Exploring a minibinder against magnesium-dependent phosphatase 1

The target, magnesium-dependent phosphatase 1 from Verrucomicrobiaceae, possibly a single domain: MPRSRTPRFRLVIFDLDLTLWECGSVWWCDSLTPPLRWDGARRIDAHGIEVRLFPPVPSLLKSLHLAGYRLGIASRTQAPDIARQLLRDFAIDSYFTDFEIYPGDKSRHFHALRKSSGIDFSEMIFFDDEARNVESVSRLGVTACLLDHGITPGILEAFLPLSPPSGRENESP

The starting 68-residue minibinder: MTEAEIVKSQRAMLIKYVKRLKKETSSPAEKKEISAFIKILKTKKIKTEKELKDLYYDFIDAIFELKN

A model of the two together, with the target as the first chain:
Amino acid sequence: MPRSRTPRFRLVIFDLDLTLWECGSVWWCDSLTPPLRWDGARRIDAHGIEVRLFPPVPSLLKSLHLAGYRLGIASRTQAPDIARQLLRDFAIDSYFTDFEIYPGDKSRHFHALRKSSGIDFSEMIFFDDEARNVESVSRLGVTACLLDHGITPGILEAFLPLSPPSGRENESP
Amino acid sequence: MTEAEIVKSQRAMLIKYVKRLKKETSSPAEKKEISAFIKILKTKKIKTEKELKDLYYDFIDAIFELKN
């Protein structure tokens, strides 16, 4: 029996904090305080807190983009302007076409994403590090995936094929 | 290092951050909510990182509802 050749998911949505980037030793990136300074290698806030992309992120976003996936953001940060600045500063903003960045339960974000995209919840996949967000979004019928420490090639490959069908499906590691 | 020791360190950093939030807002309702949260952070036995995160996000949700 042939397997489906069409993408299972038409819209791939990411959280930001602890999904794409981390903020020093804390998990509440809302604490980042302007000005954000570039020191030639790192983005650092007014209190010396470094914001850093998880290392796989730039290559993973590029791979999804080249594979033709539509990418979006759903973030409940209390600091939307800082989040948008970081997306630009890290030069990853151009990979995304859909932005829902504001406080509140993420069910609100996802209703907005469905309205603006016309894509059904059953065709959306969401990655987030926070269990309460995954639970809330899953109840809508979105495939919501709980992350441990940012996005990784392994979690994305499980849901989002990036390789041509002639890839080594039978290869045993 | 135990999870309790990690949580104690994170709690201290979170208290510092939340005190800044209190100074930065002009809303009396928000100041009251922030003060209540600081008291919880200082007095409640919090054993896991998940527990601390849940308390913080409940607080953030409460602050958001005050703005609406």
């Amino acid at each position: 029996m042939p397997r489906s050749r069409t993408p299972r998911f038409r819209l791939v949505i990411f959280d930001l904090d602890l999904t794409l980037w981390e903020c020093g030793s804390v998990w509440w990136c809302d604490s980042l305080t302007p000005p954000l300074r570039w020191d030639g290698a790192r983005r650092i806030d007014a209190h010396g807190i470094e914001v850093r992309l998880f290392p796989p992120v730039p290559s993973l976003l590029k791979s999804l983009h080249l594979a033709g996936y539509r990418l979006g953001i759903a973030s409940r940060t209390q600091a939307p302007d800082i989040a948008r600045q970081l997306l630009r500063d890290f030069a990853i903003d151009s990979y995304f076409t859909d932005f829902e960045i504001y406080p509140g339960d993420k069910s609100r974000h996802f209703h907005a994403l469905r309205k603006s995209s016309g894509i059904d919840f059953s065709e959306m996949i969401f990655f987030d590090d926070e269990a309460r967000n995954v639970e809330s979004v899953s109840r809508l019928g979105v495939t919501a995936c709980l992350l441990d420490h940012g996005i990784t090639p392994g979690i994305l490959e499980a849901f989002l094929p990036l390789s041509p069908p002639s890839g080594r499906e039978n290869e045993s590691p | 290092m135990t999870e309790a020791e990690i949580v104690k360190s994170q709690r201290a950093m979170l208290i510092k951050y939340v005190k800044r939030l209190k100074k930065e807002t002009s809303s009396p309702a928000e100041k009251k909510e922030i003060s209540a949260f600081i008291k919880i952070l200082k007095t409640k036995k919090i054993k896991t990182e998940k527990e601390l995160k849940d308390l913080y996000y409940d607080f953030i949700d409460a602050i958001f509802e005050l703005k609406n």

The site combines the target's hydrophobic V26, W27 and W28, polar neighbors such as S31 and Q78, a loop bearing P103 and G104, and the charged R76, E130 and R132. The binder meets it with helices 1 and 3. All structures and binding effects here are computed predictions, not measurements.

How does L14V/K53N/I60L change the starting binder?

Result: The modelled interaction gets stronger, making this candidate the current lead. In helix 1, V14 still touches target W28, though binder Q10 and Y17 lose contacts with the tryptophans. In helix 3, N53 trades lysine's packing on target W27 for a hydrogen bond to target E130, while L60 keeps the contact with target Q78. No single substitution can be credited.

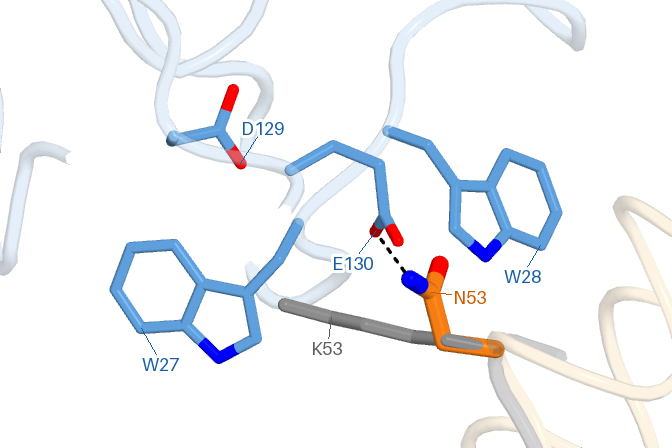
K53N near target W27, W28 and E130, with the old side chain gray, the new one orange and target residues blue. Here and below, any dashes link polar atoms that lie close in one sampled model; the text counts only contacts that most of the models share.

What does F64L do in helix 3?

Result: The candidate ranks about the same, and the current lead stays. Phenylalanine lies against target P103, G104 and R108, whereas the smaller leucine reaches only P103. Gains elsewhere, including binder Y56 against target V26, may compensate.

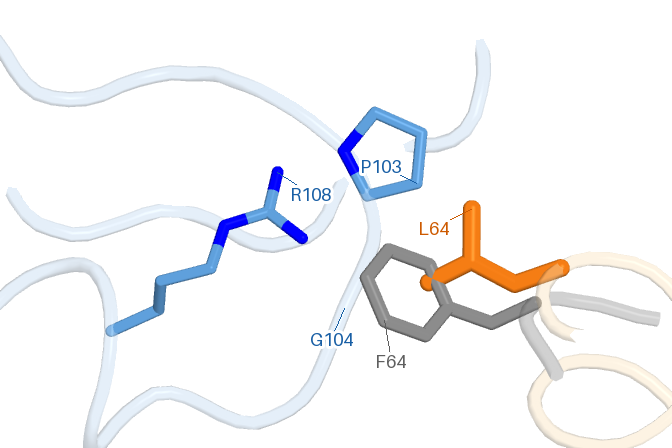
F64L beside target P103, G104 and R108.

How does N53Y/D58Q/F64Y fare?

Result: It is predicted to bind far more weakly. No reliable binding position emerges, so its contacts are unknown. Glutamine cannot form D58's salt bridge to target R132, and tyrosine is much bulkier than the asparagine bonded to target E130; either could contribute.

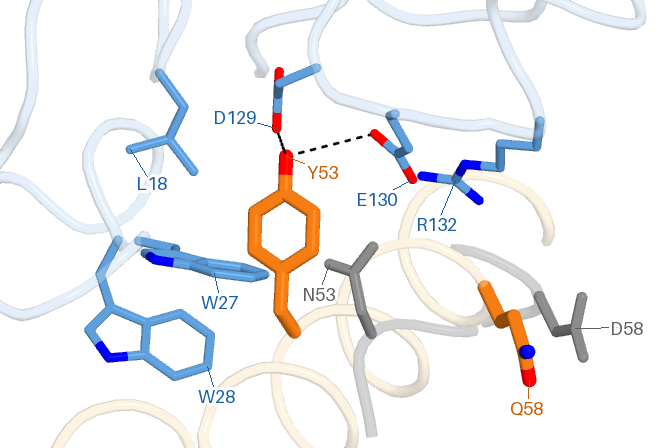
N53Y and D58Q with target W27, W28, E130 and R132.

What happens with V14L/N53R/D58E?

Result: This combination ranks far worse, and its placement is uncertain. Glutamate keeps the charge that pairs D58 with target R132, and arginine could in principle pair with target E130. Both are longer than the residues they replace and may fit poorly.

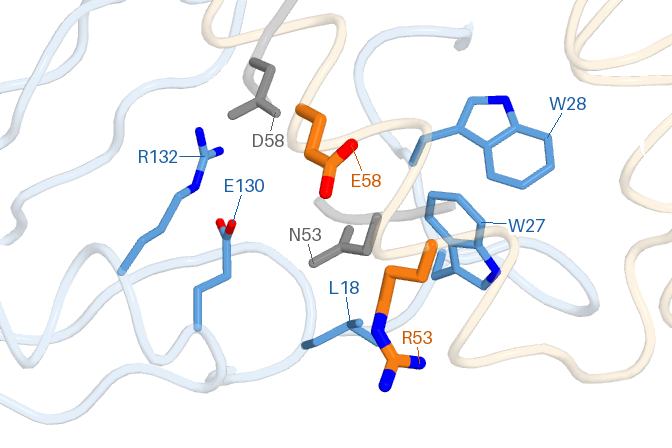
N53R and D58E with target W27, W28, E130 and R132.

And V14L alone?

Result: The substitution is predicted to stabilize the complex and joins the current lead. Valine touches target W28, while the longer leucine rests on W27. Binder Y17 also reaches W27, and binder Q10 gains hydrogen bonds to target S25 and W28, suggesting that helix 1 seats better. The previous candidate's drop therefore probably involves N53R, D58E or both.

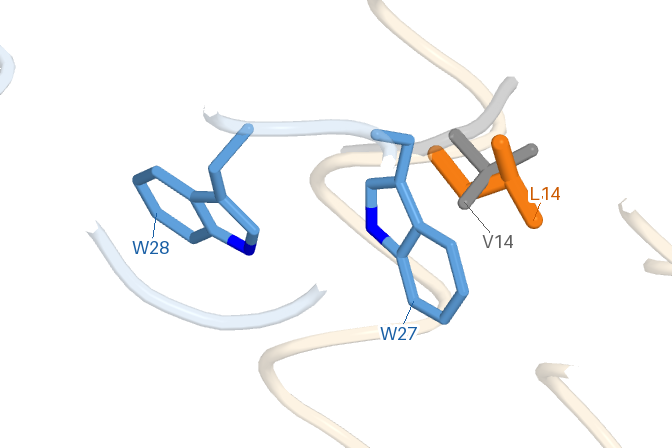
V14L beside target W27 and W28.

What is the effect of Q10D/F64D?

Result: The modelled interaction gets much weaker, with no dependable binding arrangement. In the current lead, Q10 hydrogen-bonds to target S25, W27 and W28, and F64 covers target P103 and G104. Short, charged aspartates plausibly suit neither role.

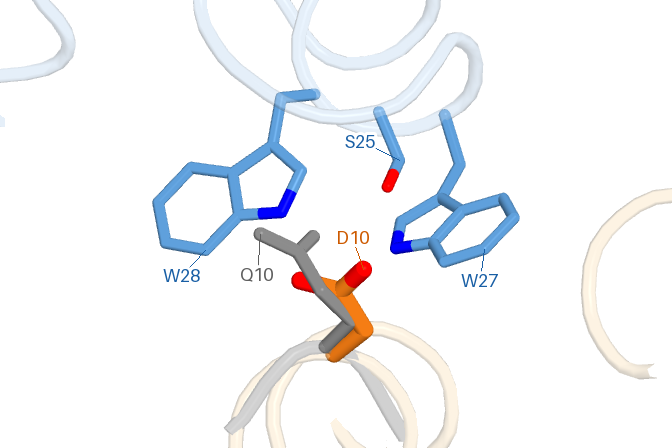
Q10D near target S25, W27 and W28, with the variant laid onto the earlier design's pose.

How does N53K/F64D compare?

Result: It is predicted to destabilize the complex greatly. Yet K53 lies against target W27 and forms salt bridges to D129 and E130, where asparagine only grazes the surface. D64 exchanges nonpolar packing for a salt bridge to target R76 and hydrogen bonds to Q78 and the G104 backbone. These additions do not explain the drop; lost packing, the cost of stripping water from charges, or binder Q10's rearranged bonds might.

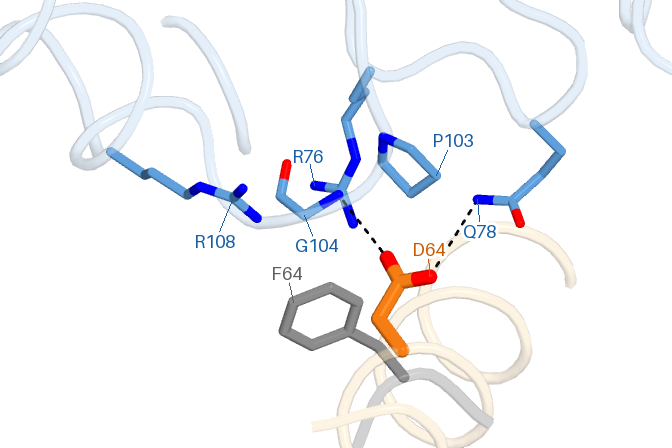
F64D among target R76, Q78, P103, G104 and R108.

What about L14F?

Result: This candidate ranks much worse. Position 14 switches from target W27 to W28, and binder Q10 loses hydrogen bonds to target S25, W27 and W28. The rigid ring may be too bulky for helix 1 to sit well against the tryptophans.

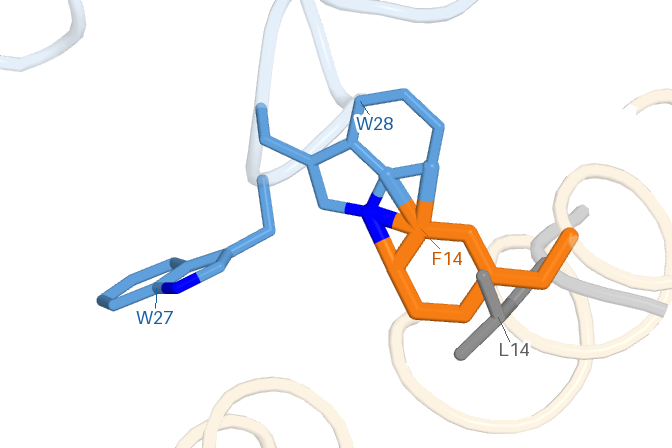
L14F beside target W27 and W28.

How does Q10N/Y57L/L60V perform?

Result: Weaker binding is predicted. All three side chains shrink: N10 loses glutamine's hydrogen bonds, L57 keeps target E130 and R132 but gives up V26 and R76, and V60 scarcely reaches target Q78. Lost reach is a likely cause, though each substitution's share is unknown.

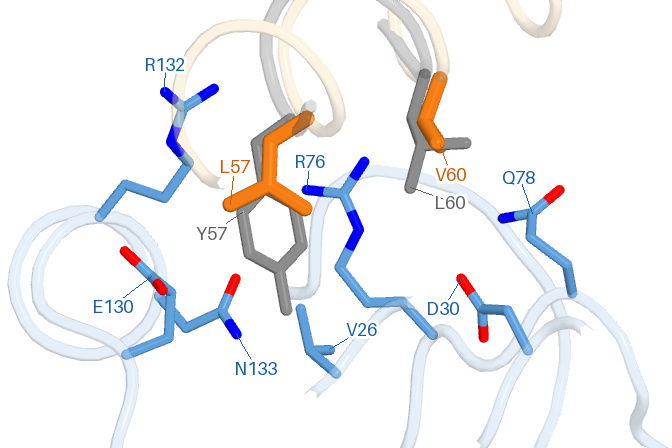
Y57L and L60V with target V26, R76, Q78, E130 and R132.

What does M13F/L14V do in helix 1?

Result: It is predicted to bind more tightly and becomes the current lead. Methionine touches only target W28, whereas F13 spreads across W27, W28, S31 and I49, a largely nonpolar patch suited to an aromatic ring. V14 keeps leucine's contact with target W27. Since leucine outranks valine alongside M13, the gain probably comes from F13 or from the pairing.

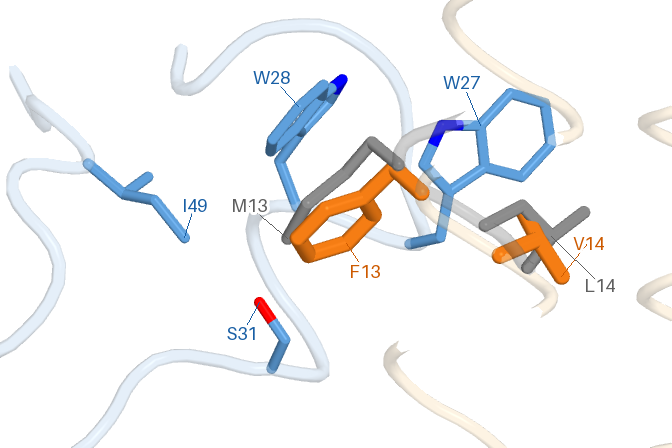
M13F and L14V against target W27, W28, S31 and I49.

What follows from P28E/F64D?

Result: The modelled interaction gets far weaker. Binder position 28, in helix 2, has no consistent target contact before or after. The binder shifts, position 64 leaves target P103, G104 and R108, and binder D54 loses its salt bridge to target R132. Removing the ring may loosen this end of helix 3.

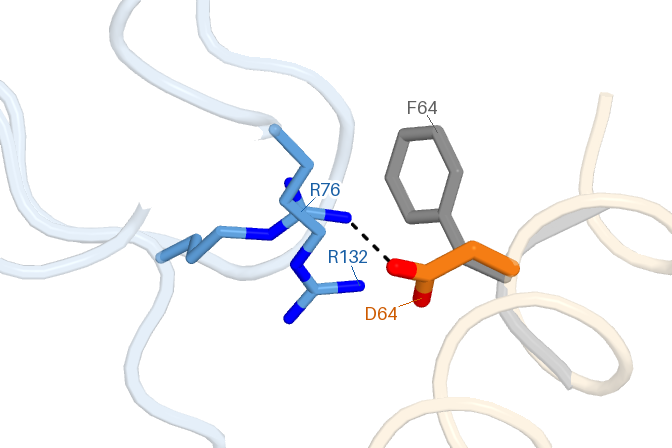
F64D with target R76 and R132, with the old binder laid onto the new pose.

How does Q10D/K23S/F64D fare?

Result: It ranks worse. D10 still touches target W27, and position 23 makes no lasting contact either way. D64 retains only target G104, and the salt bridge from binder D54 to target R132 again disappears. F64D is the recurring suspect, although it is never tested alone.

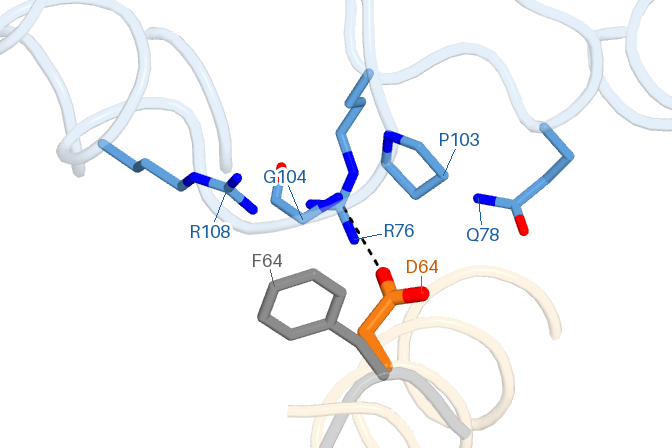
F64D among target R76, Q78, P103, G104 and R108.

What happens with V14F/R20Y/D58W?

Result: Far weaker binding is predicted, and the binder cannot be placed reliably. Aromatic rings replace the small valine on target W27, the arginine that hydrogen-bonds to target T33, H47 and the S31 backbone, and the aspartate paired with target R132. Crowding and lost polar bonds are both plausible causes.

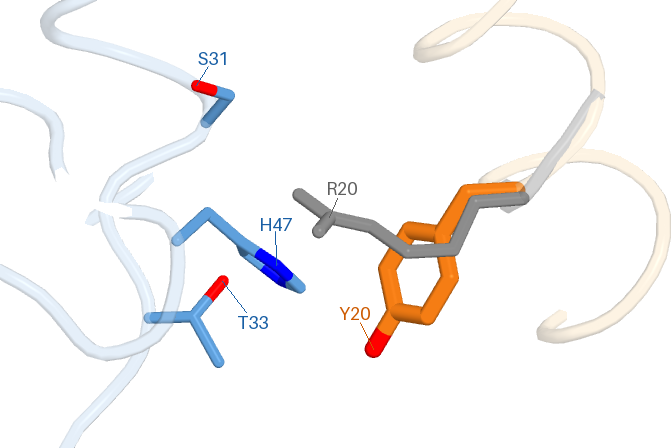
R20Y near target S31, T33 and H47, with the variant laid onto the earlier design's pose.

What does K67R do at the end of helix 3?

Result: The substitution is predicted to destabilize the complex. Lysine has no persistent target contact, and arginine merely brushes target Q78, so the contacts leave this unexplained.

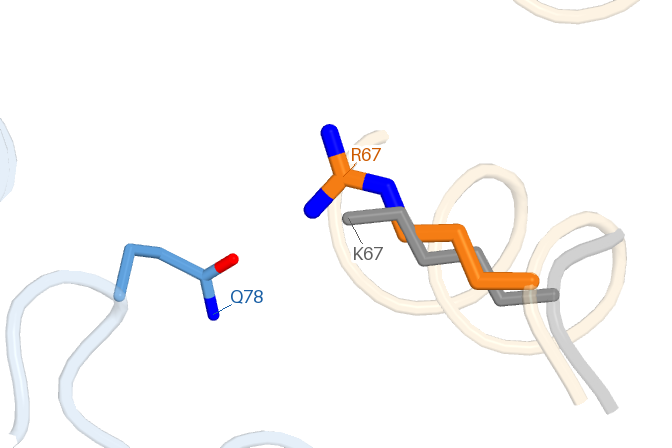
K67R near target Q78.

How does E49L/D54Q/L60I compare?

Result: It ranks far worse, without a trustworthy binding position. Leucine cannot make E49's hydrogen bond to target S25. Q54 removes a negative charge near target E130, but also the charge that pairs with R132. I60 restores the starting residue beside target Q78. The polar losses may matter most, but none is isolated.

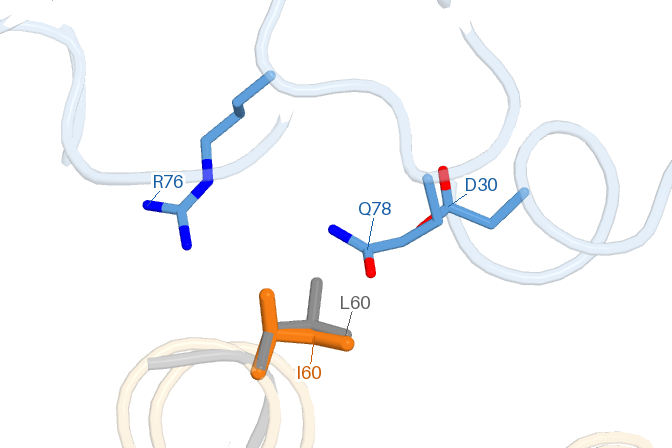
L60I near target D30, R76 and Q78, with the variant laid onto the earlier design's pose.

The best design carries M13F/L14V/K53N/I60L and ranks far better than the start, with a confidently predicted interface: MTEAEIVKSQRAFVIKYVKRLKKETSSPAEKKEISAFIKILKTKKIKTEKELNDLYYDFLDAIFELKN

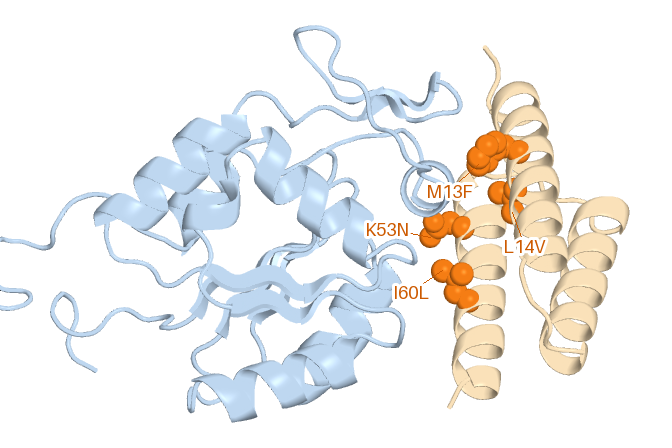
The whole final complex, with the target pale blue, the binder pale orange and side chains that differ from the start as orange spheres.

What does this target want from a binder? Around its tryptophans, the predictions favor an aromatic ring at binder position 13 beside a modest aliphatic residue at 14, supported by Q10, L52 and Y56. Binder Y17 and R20 supply hydrogen bonds along the neighboring polar edge.

On helix 3, they favor acidic D54, D58 and D61 facing target R132, with D61 also reaching R76. The binder's small polar N53 meets target E130, its broad Y57 spans V26 to R132, and its L60 rests on Q78. Position 64 suits phenylalanine or leucine against target P103.

The predictions disfavor phenylalanine at 14 and arginine at 67. On evidence from combined substitutions only, they also argue against aspartate at 64, long side chains at 53, shrinking Q10, Y57 and L60 together, and replacing the aspartates that face target R132.